Substitutions in a nanobody against a Chitinimonas acetyltransferase

The target is the 30S ribosomal protein S5 alanine N-acetyltransferase from Chitinimonas, or possibly one domain of it.

Target sequence: MNSIIPLPYLTDGSLIIRLATSDDIPAILAFFTANREALGPVEPRRPDNFYTVSFWEMRIALNLSHYEQARNACLFVFEPNDQTVIGDINFTNISGYPHHGCTLGYALAQTQWGHGRMQRALQLAIPWIFATFNLHRVAANHLPDNERSARLLQKMGFQREGMARDYLLIDGFWRDHILTALTHSDWQARDHTAPLVHKQRGKH

Starting nanobody, numbered sequentially rather than by an antibody scheme: DVQLQASGGGSVQAGGSLRLSCVASQNILRFIALGWYRQVPGSQRERVALINQDKTYYAGSVEGRFTISRDNAKNSIYLQMNNLKPEDSAVYYCRAFNYRQYWGQGTQVTVSS

Modelled complex:
């Protein structure tokens, strides 16, 4: 890729979504430490050094490198002060033609649940990931009993596509996940891609 | 490296006005976010005003009273503070953001009742 991908700084005034810098490490550690009990049982086990400065120095550099390579966009959600982390939004497995897609994961601090904060954040982030990486499709998978994610993804227009059996090892068990996806209704081909011939699917 | 030099603080009575200035050592068009923050001792810095692209954002406590602006030719951003209140007393910092966060030195604003 010959062009530099612009760094994100997404905001509606009530929150900010961007890549972290090294200056953000204390806020990142505060977020994950304070939410360890709420997040741990529903996510894969973190490495033993996850809660250290040295781990996050390396992870932040890696996140920037993978962003510049158009592989991932691993973002943090900040309060308007731009110094307090309240969640994260991770777009991974970004790929171009013919997939034009990625996978979404997200988490929000437990103290922020029930205030529509993640919905507002995704309303900023999803249009941005579609435009910035020319994507048509975002997949998001959740545990079957995760009603909060199910409702949020439905509100955002994600549609269920099936179930992945034994999808992730979580808390000592292989866990099934509900597969959902959102497609970009206004996606258009750019130079050097195969053109979109039909807007309606299923008519062959 | 980027340096930011903030100035324009001082003492004023409630209802008064001050204008803060912040001069950058590099072209401010390179930054994706420019802002003013304030801090009272023992508290976390709070954002007062932000420029992101062509949009401005303000803390609720200052909206309608404070105005952030920039002068690209002078590599400067400003904070016009009107109708000042004692609770506006703080050290004010300018900030620029791109691949890194850059902070100016603080300038003290003291509003007496």
């Amino acid at each position: 890729m010959n062009s530099i991908i612009p760094l994100p700084y997404l905001t509606d005034g009530s929150l900010i979504i961007r890549l972290a810098t090294s200056d953000d490490i204390p806020a990142i550690l505060a977020f994950f430490t304070a939410n360890r009990e709420a997040l741990g049982p529903v996510e894969p086990r973190r490495p033993d050094n996850f809660y250290t400065v040295s781990f996050w120095e390396m992870r932040i550099a890696l996140n920037l490198s993978h962003y510049e390579q158009a592989r991932n966009a691993c973002l943090f959600v900040f309060e308007p002060n731009d110094q307090t982390v309240i969640g994260d939004i991770n777009f991974t497995n970004i790929s171009g033609y013919p997939h034009h897609g990625c996978t979404l994961g997200y988490a929000l601090a437990q103290t922020q649940w029930g205030h529509g904060r993640m919905q507002r954040a995704l309303q900023l982030a999803i249009p941005w990931i579609f435009a910035t990486f020319n994507l048509h499709r975002v997949a998001a998978n959740h545990l079957p009993d995760n009603e909060r994610s199910a409702r949020l993804l439905q509100k955002m227009g994600f549609q269920r596509e099936g179930m992945a059996r034994d999808y992730l090892l979580i808390d000592g068990f292989w866990r099934d996940h509900i597969l959902t996806a959102l497609t970009h209704s206004d996606w258009q081909a750019r130079d050097h891609t195969a053109p979109l011939v039909h807007k309606q699917r299923g008519k062959h | 490296d980027v340096q930011l030099q903030a100035s324009g603080g001082g003492s004023v009575q409630a209802g008064g006005s001050l204008r803060l200035s912040c001069v950058a050592s590099q072209n401010i068009l390179r930054f994706i976010a420019l802002g003013w923050y304030r801090q009272v001792p023992g508290s976390q810095r709070e954002r007062v005003a932000l420029i992101n692209q062509d949009k401005t954002y303000y803390a609720g406590s200052v909206e309608g009273r404070f105005t952030i602006s920039r002068d690209n030719a002078k590599n400067s951003i400003y904070l016009q503070m009107n109708n000042l209140k004692p609770e506006d007393s703080a050290v004010y910092y300018c900030r620029a953001f791109n691949y890194r966060q850059y902070w100016g030195q603080g300038t003290q604003v003291t509003v007496s009742s």

All structures and binding outcomes here are computed predictions, with no measurements behind them.

1. The first mutant is Thr56Ala, in the binder's CDR2, where the threonine has no steady contact with the target. It is predicted to bind much less strongly than its parent, the starting design, and is dropped. The model cannot place it on the target with confidence, and no lost contact explains why.

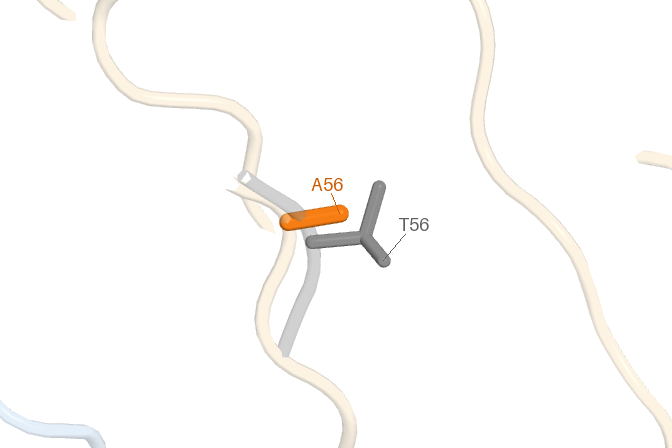
Thr56Ala, with no target residue near enough to draw; in the close-ups the old side chain is gray, the new one orange and the target's residues blue. Only one of the repeated predictions is pictured each time, with dashes for its possible hydrogen bonds; the description keeps to bonds found in a majority of the models.

2. Ala33Tyr puts an aromatic ring at a CDR1 position where alanine rests against Tyr9, a loop residue of the target. This mutant is expected to bind far less tightly than the parent. No reliable complex emerges, likely because a spot that brings a methyl group up to Tyr9 has no room for a second ring.

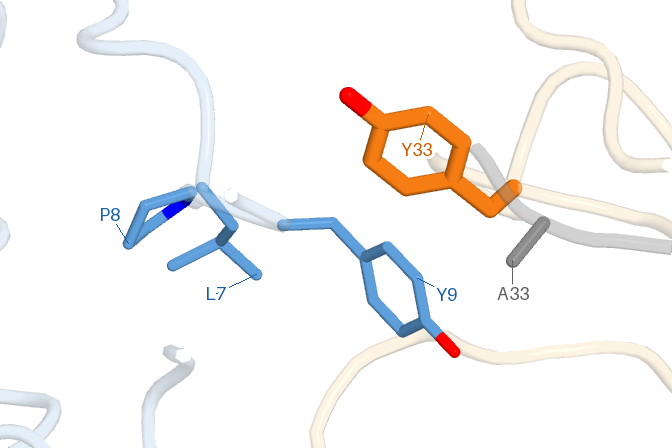
Ala33Tyr beside the target's Leu7, Pro8 and Tyr9.

3. Ile32Phe changes the neighboring CDR1 residue, which also lies against the target's Tyr9. Here's what it does in the prediction: it lowers affinity sharply. The binding mode becomes uncertain. Both side chains are hydrophobic, so I suspect the size and flat shape of phenylalanine.

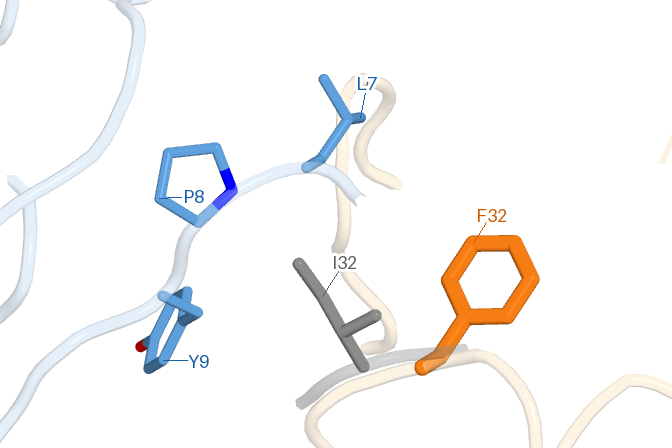
Ile32Phe, overlaid on the parent's pose, with the target's Leu7, Pro8 and Tyr9.

4. Tyr57His replaces a CDR2 tyrosine that covers the target's loop at Thr11, Asp12 and Gly13. The predicted consequence for complex formation is a loss, so the starting design remains the parent. The mutant has no dependable docked position. A broad ring suits the exposed backbone around a glycine, and the smaller, more polar histidine may cover it less well.

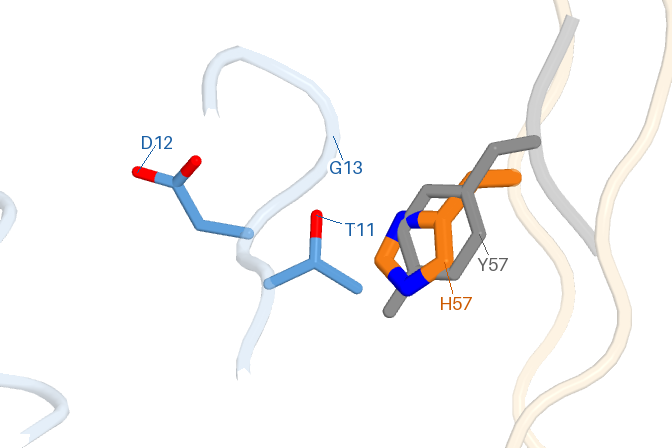
Tyr57His with the target's Thr11, Asp12 and Gly13.

5. This mutant combines Asn52His and Gln53Glu in CDR2 with Phe97Leu in CDR3. In the parent, Asn52 touches the target's Tyr9, Gln53 has no lasting contact, and Phe97 meets the target's Tyr9, Arg18 and Thr21. The mutant's predicted affinity comes out ahead, and it becomes the new parent. His52 keeps the Tyr9 contact and adds a hydrogen bond to that residue's backbone. Leu97 retains Tyr9 and Arg18 but lets go of Thr21, while Glu53 stays out of contact. The new hydrogen bond could help, as could a slimmer residue at 97, but the three effects cannot be separated.

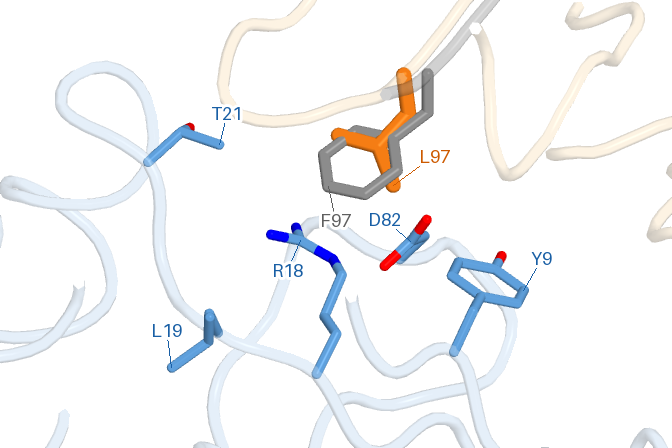
Phe97Leu among the target's Tyr9, Arg18, Leu19, Thr21 and Asp82.

6. Gln101Phe alters a well-connected CDR3 residue. The glutamine hydrogen-bonds to the target's Thr21, Asp24 and Gln83, lies against Thr21 and Asp23, and has a backbone hydrogen bond with Asp23. For this mutant, predicted binding deteriorates severely. The model finds no convincing arrangement. A rigid ring with no hydrogen-bonding groups is presumably too bulky for this polar site at the start of a target helix.

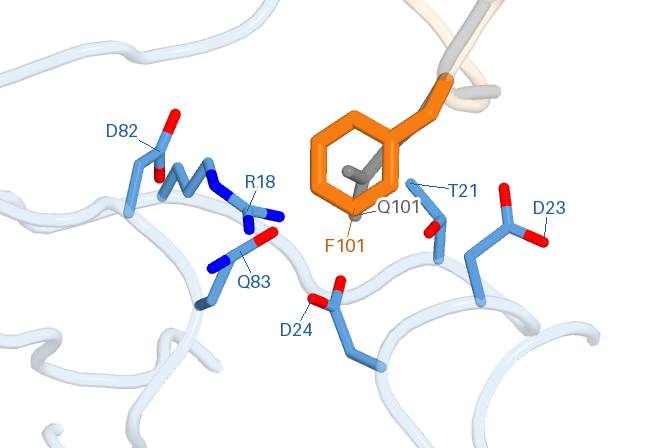
Gln101Phe with the target's Arg18, Thr21, Asp23, Asp24, Asp82 and Gln83.

7. Ala33Ser, Tyr99Phe and Gln101Glu come together. The binder's Ala33 touches the target's Tyr9, its CDR3 residue Tyr99 touches Leu7, and Gln101 holds the polar network just described. The triple mutant is predicted to bind much less strongly, and its placement is too uncertain to read contacts from. Glu101 would put a negative charge beside the target's Asp23 and Asp24, which makes it a suspect, though no substitution is isolated here.

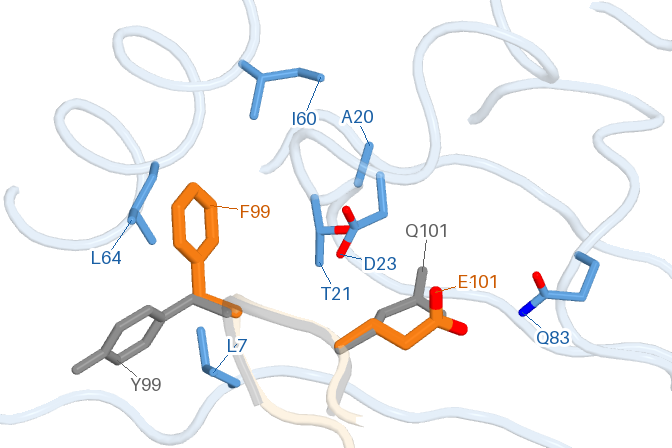
Gln101Glu and Tyr99Phe, overlaid on the parent's pose, near target residues including Leu7, Thr21, Asp23, Leu64 and Gln83.

8. Arg95Ile swaps out a CDR3 arginine that lies against the target's Asp82 and forms a salt bridge with it, while sitting close to the target's like-charged Arg18. This mutant is expected to bind far less tightly than the parent. It yields no trustworthy complex. Apparently the salt bridge is worth more than any relief from repulsion, and isoleucine offers the aspartate no partner.

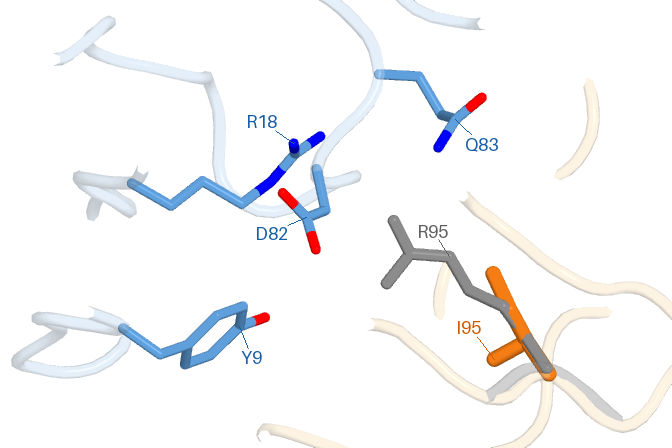
Arg95Ile, overlaid on the parent's pose, with the target's Tyr9, Arg18, Asp82 and Gln83.

9. Next are Ile32Ser, Asn98Pro and Tyr99Arg. In the parent, Ile32 contacts the target's Leu7 and Tyr9, Asn98 only grazes Leu7 and Thr21, and Tyr99 leans on Leu7. Together, the substitutions lower predicted affinity steeply. The model cannot settle on a binding mode. Two hydrophobic partners of Leu7 turn polar while proline constrains the CDR3 backbone, and any of these could be responsible.

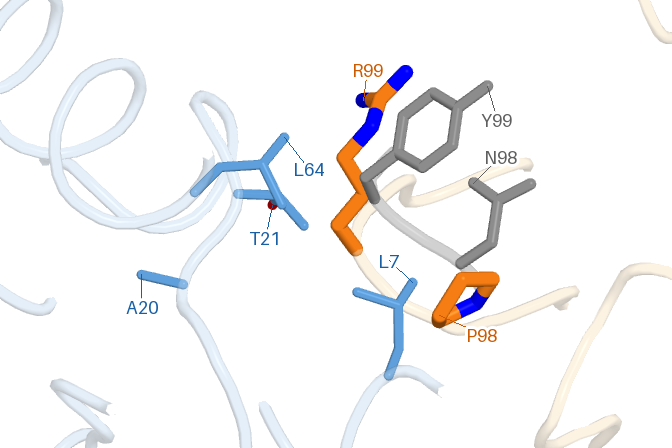
Tyr99Arg and Asn98Pro, overlaid on the parent's pose, with the target's Leu7, Ala20, Thr21 and Leu64.

10. Gln101Arg gives a positive charge to the position that bonds with the target's Thr21, Asp23, Asp24 and Gln83. The modelled effect on complex formation is a large loss, with no credible pose to inspect. The aspartates might seem inviting, but arginine is longer than glutamine and the target's Arg18 is also nearby. Crowding or repulsion may outweigh the attraction.

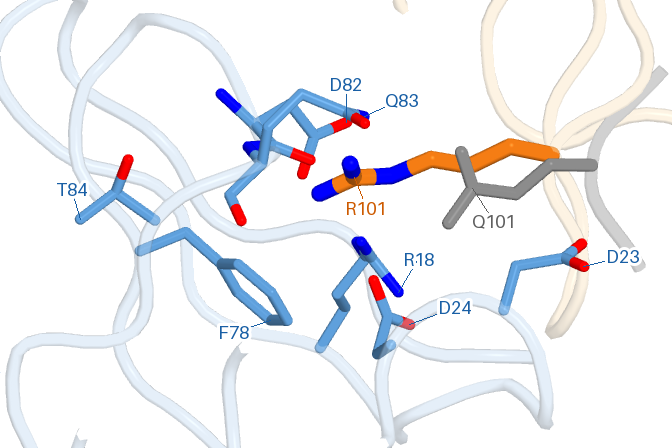
Gln101Arg, overlaid on the parent's pose, among target residues including Arg18, Asp23, Asp24, Asp82 and Gln83.

11. Ala33Ile enlarges the alanine facing the target's Tyr9, this time with a branched aliphatic group. Its predicted affinity comes out far behind the parent's, and the docking is again unreliable. Together with Ala33Tyr, this suggests that space at position 33 is tight.

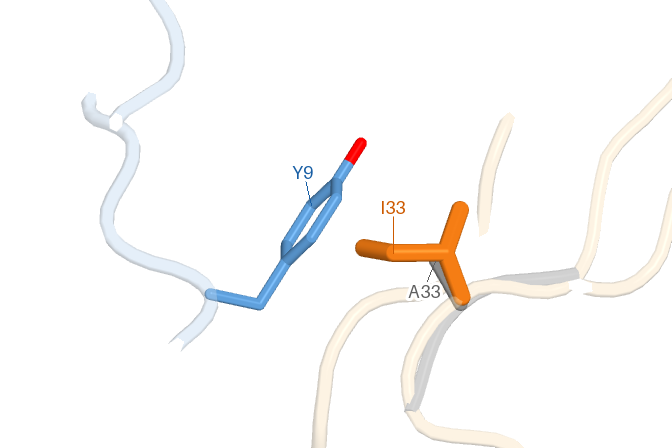
Ala33Ile next to the target's Tyr9.

12. This mutant carries Ile32Leu, Arg100His and Gln101Leu. The parent's Ile32 touches the target's Leu7 and Tyr9, Arg100 in CDR3 brushes Thr21, and Gln101 makes its hydrogen bonds around Asp23 and Asp24. Modelled binding persists about unchanged, and the parent stays. Leu32 and His100 keep their predecessors' contacts, while Leu101 loses the hydrogen bonds and simply rests on Asp23. Elsewhere, the binder's Tyr37 gains contact with the target's Gln83, Arg45 makes a backbone hydrogen bond with Gln83, and Arg95 bonds to the Asp82 backbone. These gains may offset the loss, so the glutamine's bonds are not indispensable in every context.

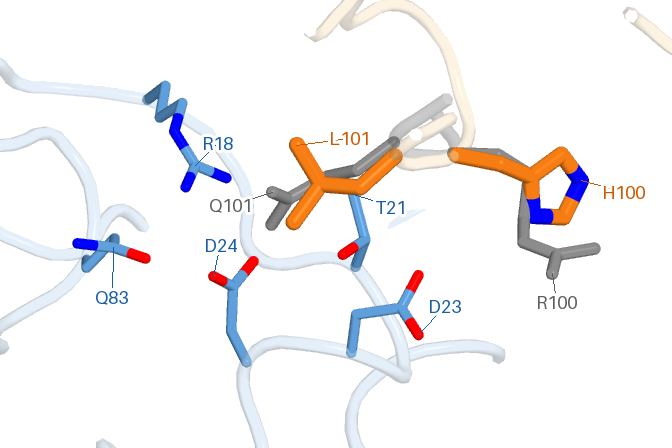
Gln101Leu and Arg100His with the target's Arg18, Thr21, Asp23, Asp24 and Gln83.

13. Ala33Ser, now on its own, adds a hydroxyl to the residue touching the target's Tyr9. This mutant is predicted to bind more strongly, and it takes over as parent. Ser33 keeps the contact and adds a hydrogen bond to Tyr9. In the binder, Arg47 also gains contact with the target's Asn81, while Leu50 loses touch with Tyr9. Serine seems small enough to fit where tyrosine and isoleucine did not. The loss in mutant 7 therefore more likely came from its other substitutions or from the combination.

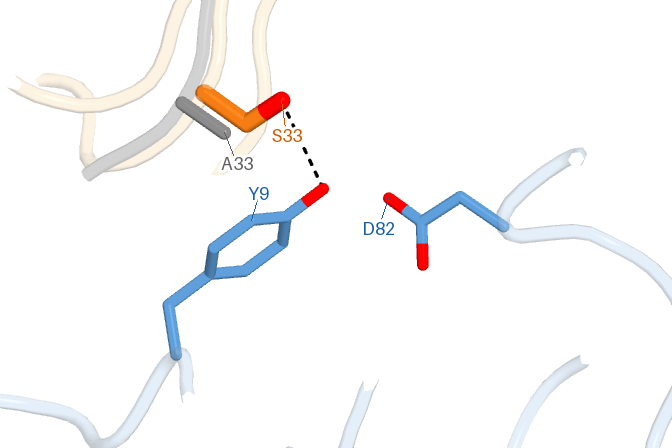
Ala33Ser with the target's Tyr9 and Asp82.

14. Gln101Phe returns on the Ser33 parent, where the glutamine hydrogen-bonds to the target's Thr21, Asp24 and Gln83 and touches Asp23. The mutant is expected to bind far less tightly than this parent. Phe101 lies against the target's Arg18 and Asp23, with the hydrogen bonds gone. Since leucine was tolerated here in combination, the ring's bulk probably matters along with the missing bonds.

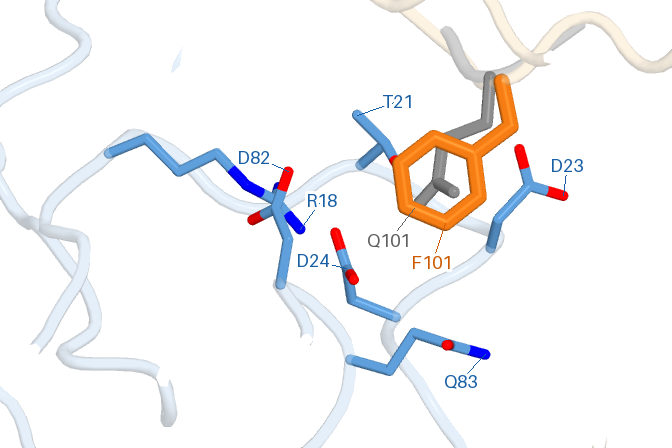
Gln101Phe surrounded by the target's Arg18, Thr21, Asp23, Asp24, Asp82 and Gln83.

15. Ile32Val trims a methyl group from the side chain that contacts the target's Leu7 and Tyr9. This leaves predicted affinity about the same, and the parent keeps Ile32. Val32 reaches only Tyr9, and the binder's Tyr99 also loses its Leu7 contact. Position 32 appears to accept some variation among aliphatic residues, and those Leu7 contacts may be worth little.

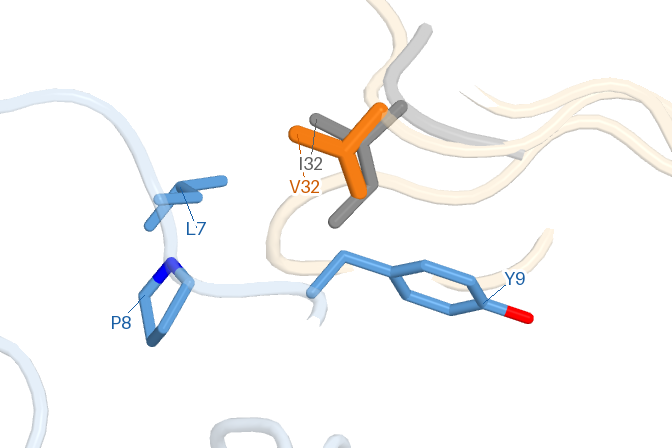
Ile32Val beside the target's Leu7, Pro8 and Tyr9.

16. Asn98Arg changes a CDR3 residue that only skims the target's Leu7 and Thr21. The computed result for complex formation is a gain, making this mutant the parent. Arg98 is just as peripheral as the asparagine was. However, the binder's Arg100 now hydrogen-bonds to the target's Ser22 and forms a salt bridge with Asp23. The benefit looks indirect, perhaps through a shift in CDR3 that turns Arg100 toward the acidic helix.

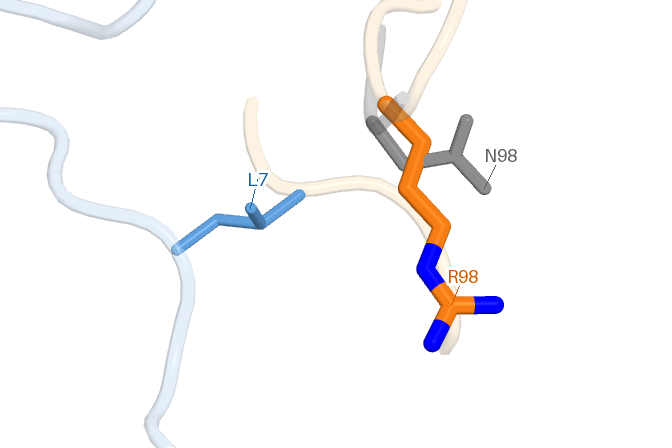
Asn98Arg near the target's Leu7.

17. Arg95Val removes the arginine that, still close to the target's Arg18, now grips Asp82 through packing, a salt bridge and a hydrogen bond to its backbone. Predicted affinity comes out far behind the parent's, and the mutant cannot be docked with confidence. As with isoleucine, a short nonpolar side chain presumably leaves Asp82 unpaired.

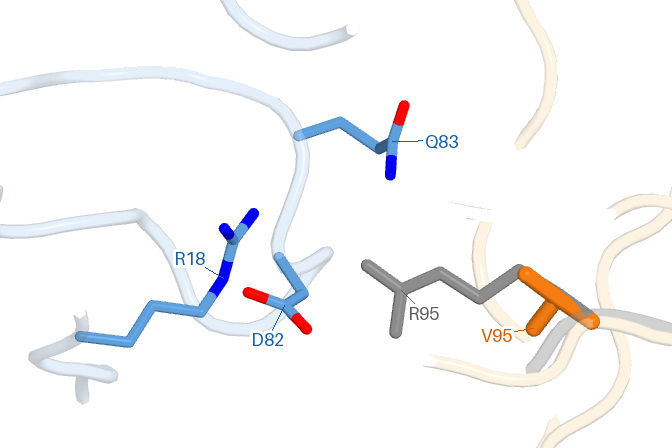
Arg95Val, overlaid on the parent's pose, with the target's Arg18, Asp82 and Gln83.

18. Thr56Ala is tried on the current parent, whose Thr56 still makes no steady contact with the target. Predicted binding improves, and the substitution is kept. Ala56 makes no steady contact either, so the contacts do not explain the gain. The same substitution gave a large predicted loss in mutant 1, so its effect may depend on the rest of the binder, whose CDR2 now includes His52 and Glu53.

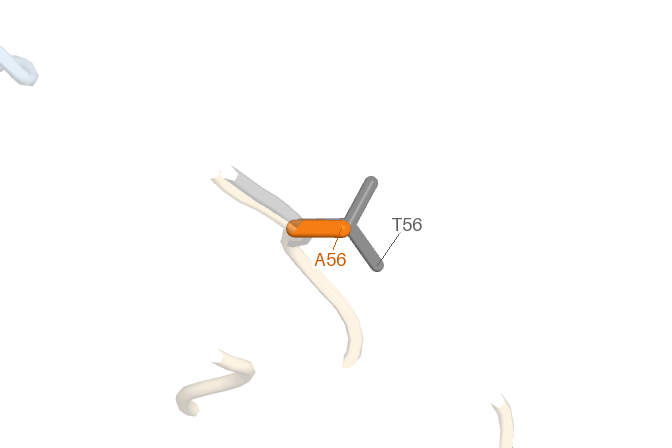
Thr56Ala, with no target residue close enough to be shown.

The best design overall is mutant 18, carrying Ala33Ser, Asn52His, Gln53Glu, Thr56Ala, Phe97Leu and Asn98Arg. It is predicted to bind far better than the starting nanobody, and its interface is modelled with confidence.

Final sequence: DVQLQASGGGSVQAGGSLRLSCVASQNILRFISLGWYRQVPGSQRERVALIHEDKAYYAGSVEGRFTISRDNAKNSIYLQMNNLKPEDSAVYYCRALRYRQYWGQGTQVTVSS

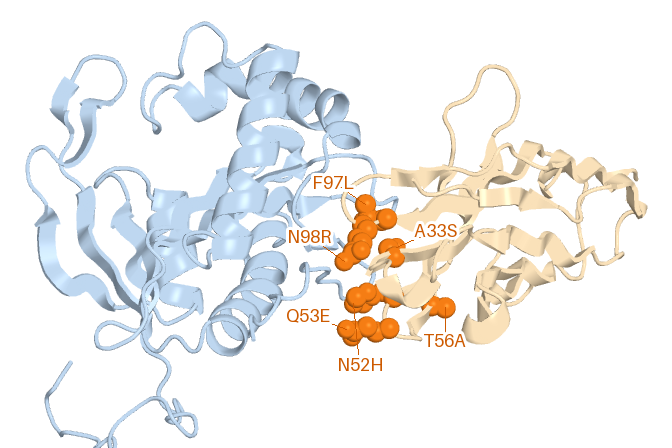
The whole final complex, with the target pale blue, the binder pale orange and the side chains that differ from the start as orange spheres.

So what does this target want? Around its Tyr9, the predictions favor close packing plus hydrogen bonds: a medium-sized aliphatic residue at binder position 32, a small serine at 33, and His52 and Leu97, which were only tested together with Glu53. They also favor keeping Tyr57 over the target's Thr11 and Gly13. The binder's Tyr99 lies against the target's Leu7 and Leu64, though it was never changed alone.

On the polar side, the predictions favor Arg95 paired with the target's Asp82, and Gln101 bonding to Asp23, Asp24 and Gln83. Arginine at 98 accompanies a salt bridge from the binder's Arg100 to Asp23. The framework residues Tyr37 and Arg47 bond to the target's backbone at Asn81 and Pro80 respectively, but neither was varied.

The predictions argue against phenylalanine at 32, large side chains at 33, histidine at 57, nonpolar replacements at 95, and phenylalanine or arginine at 101. They favor alanine at 56 only in the later background, so a substitution outside the interface is worth retesting once the parent has changed.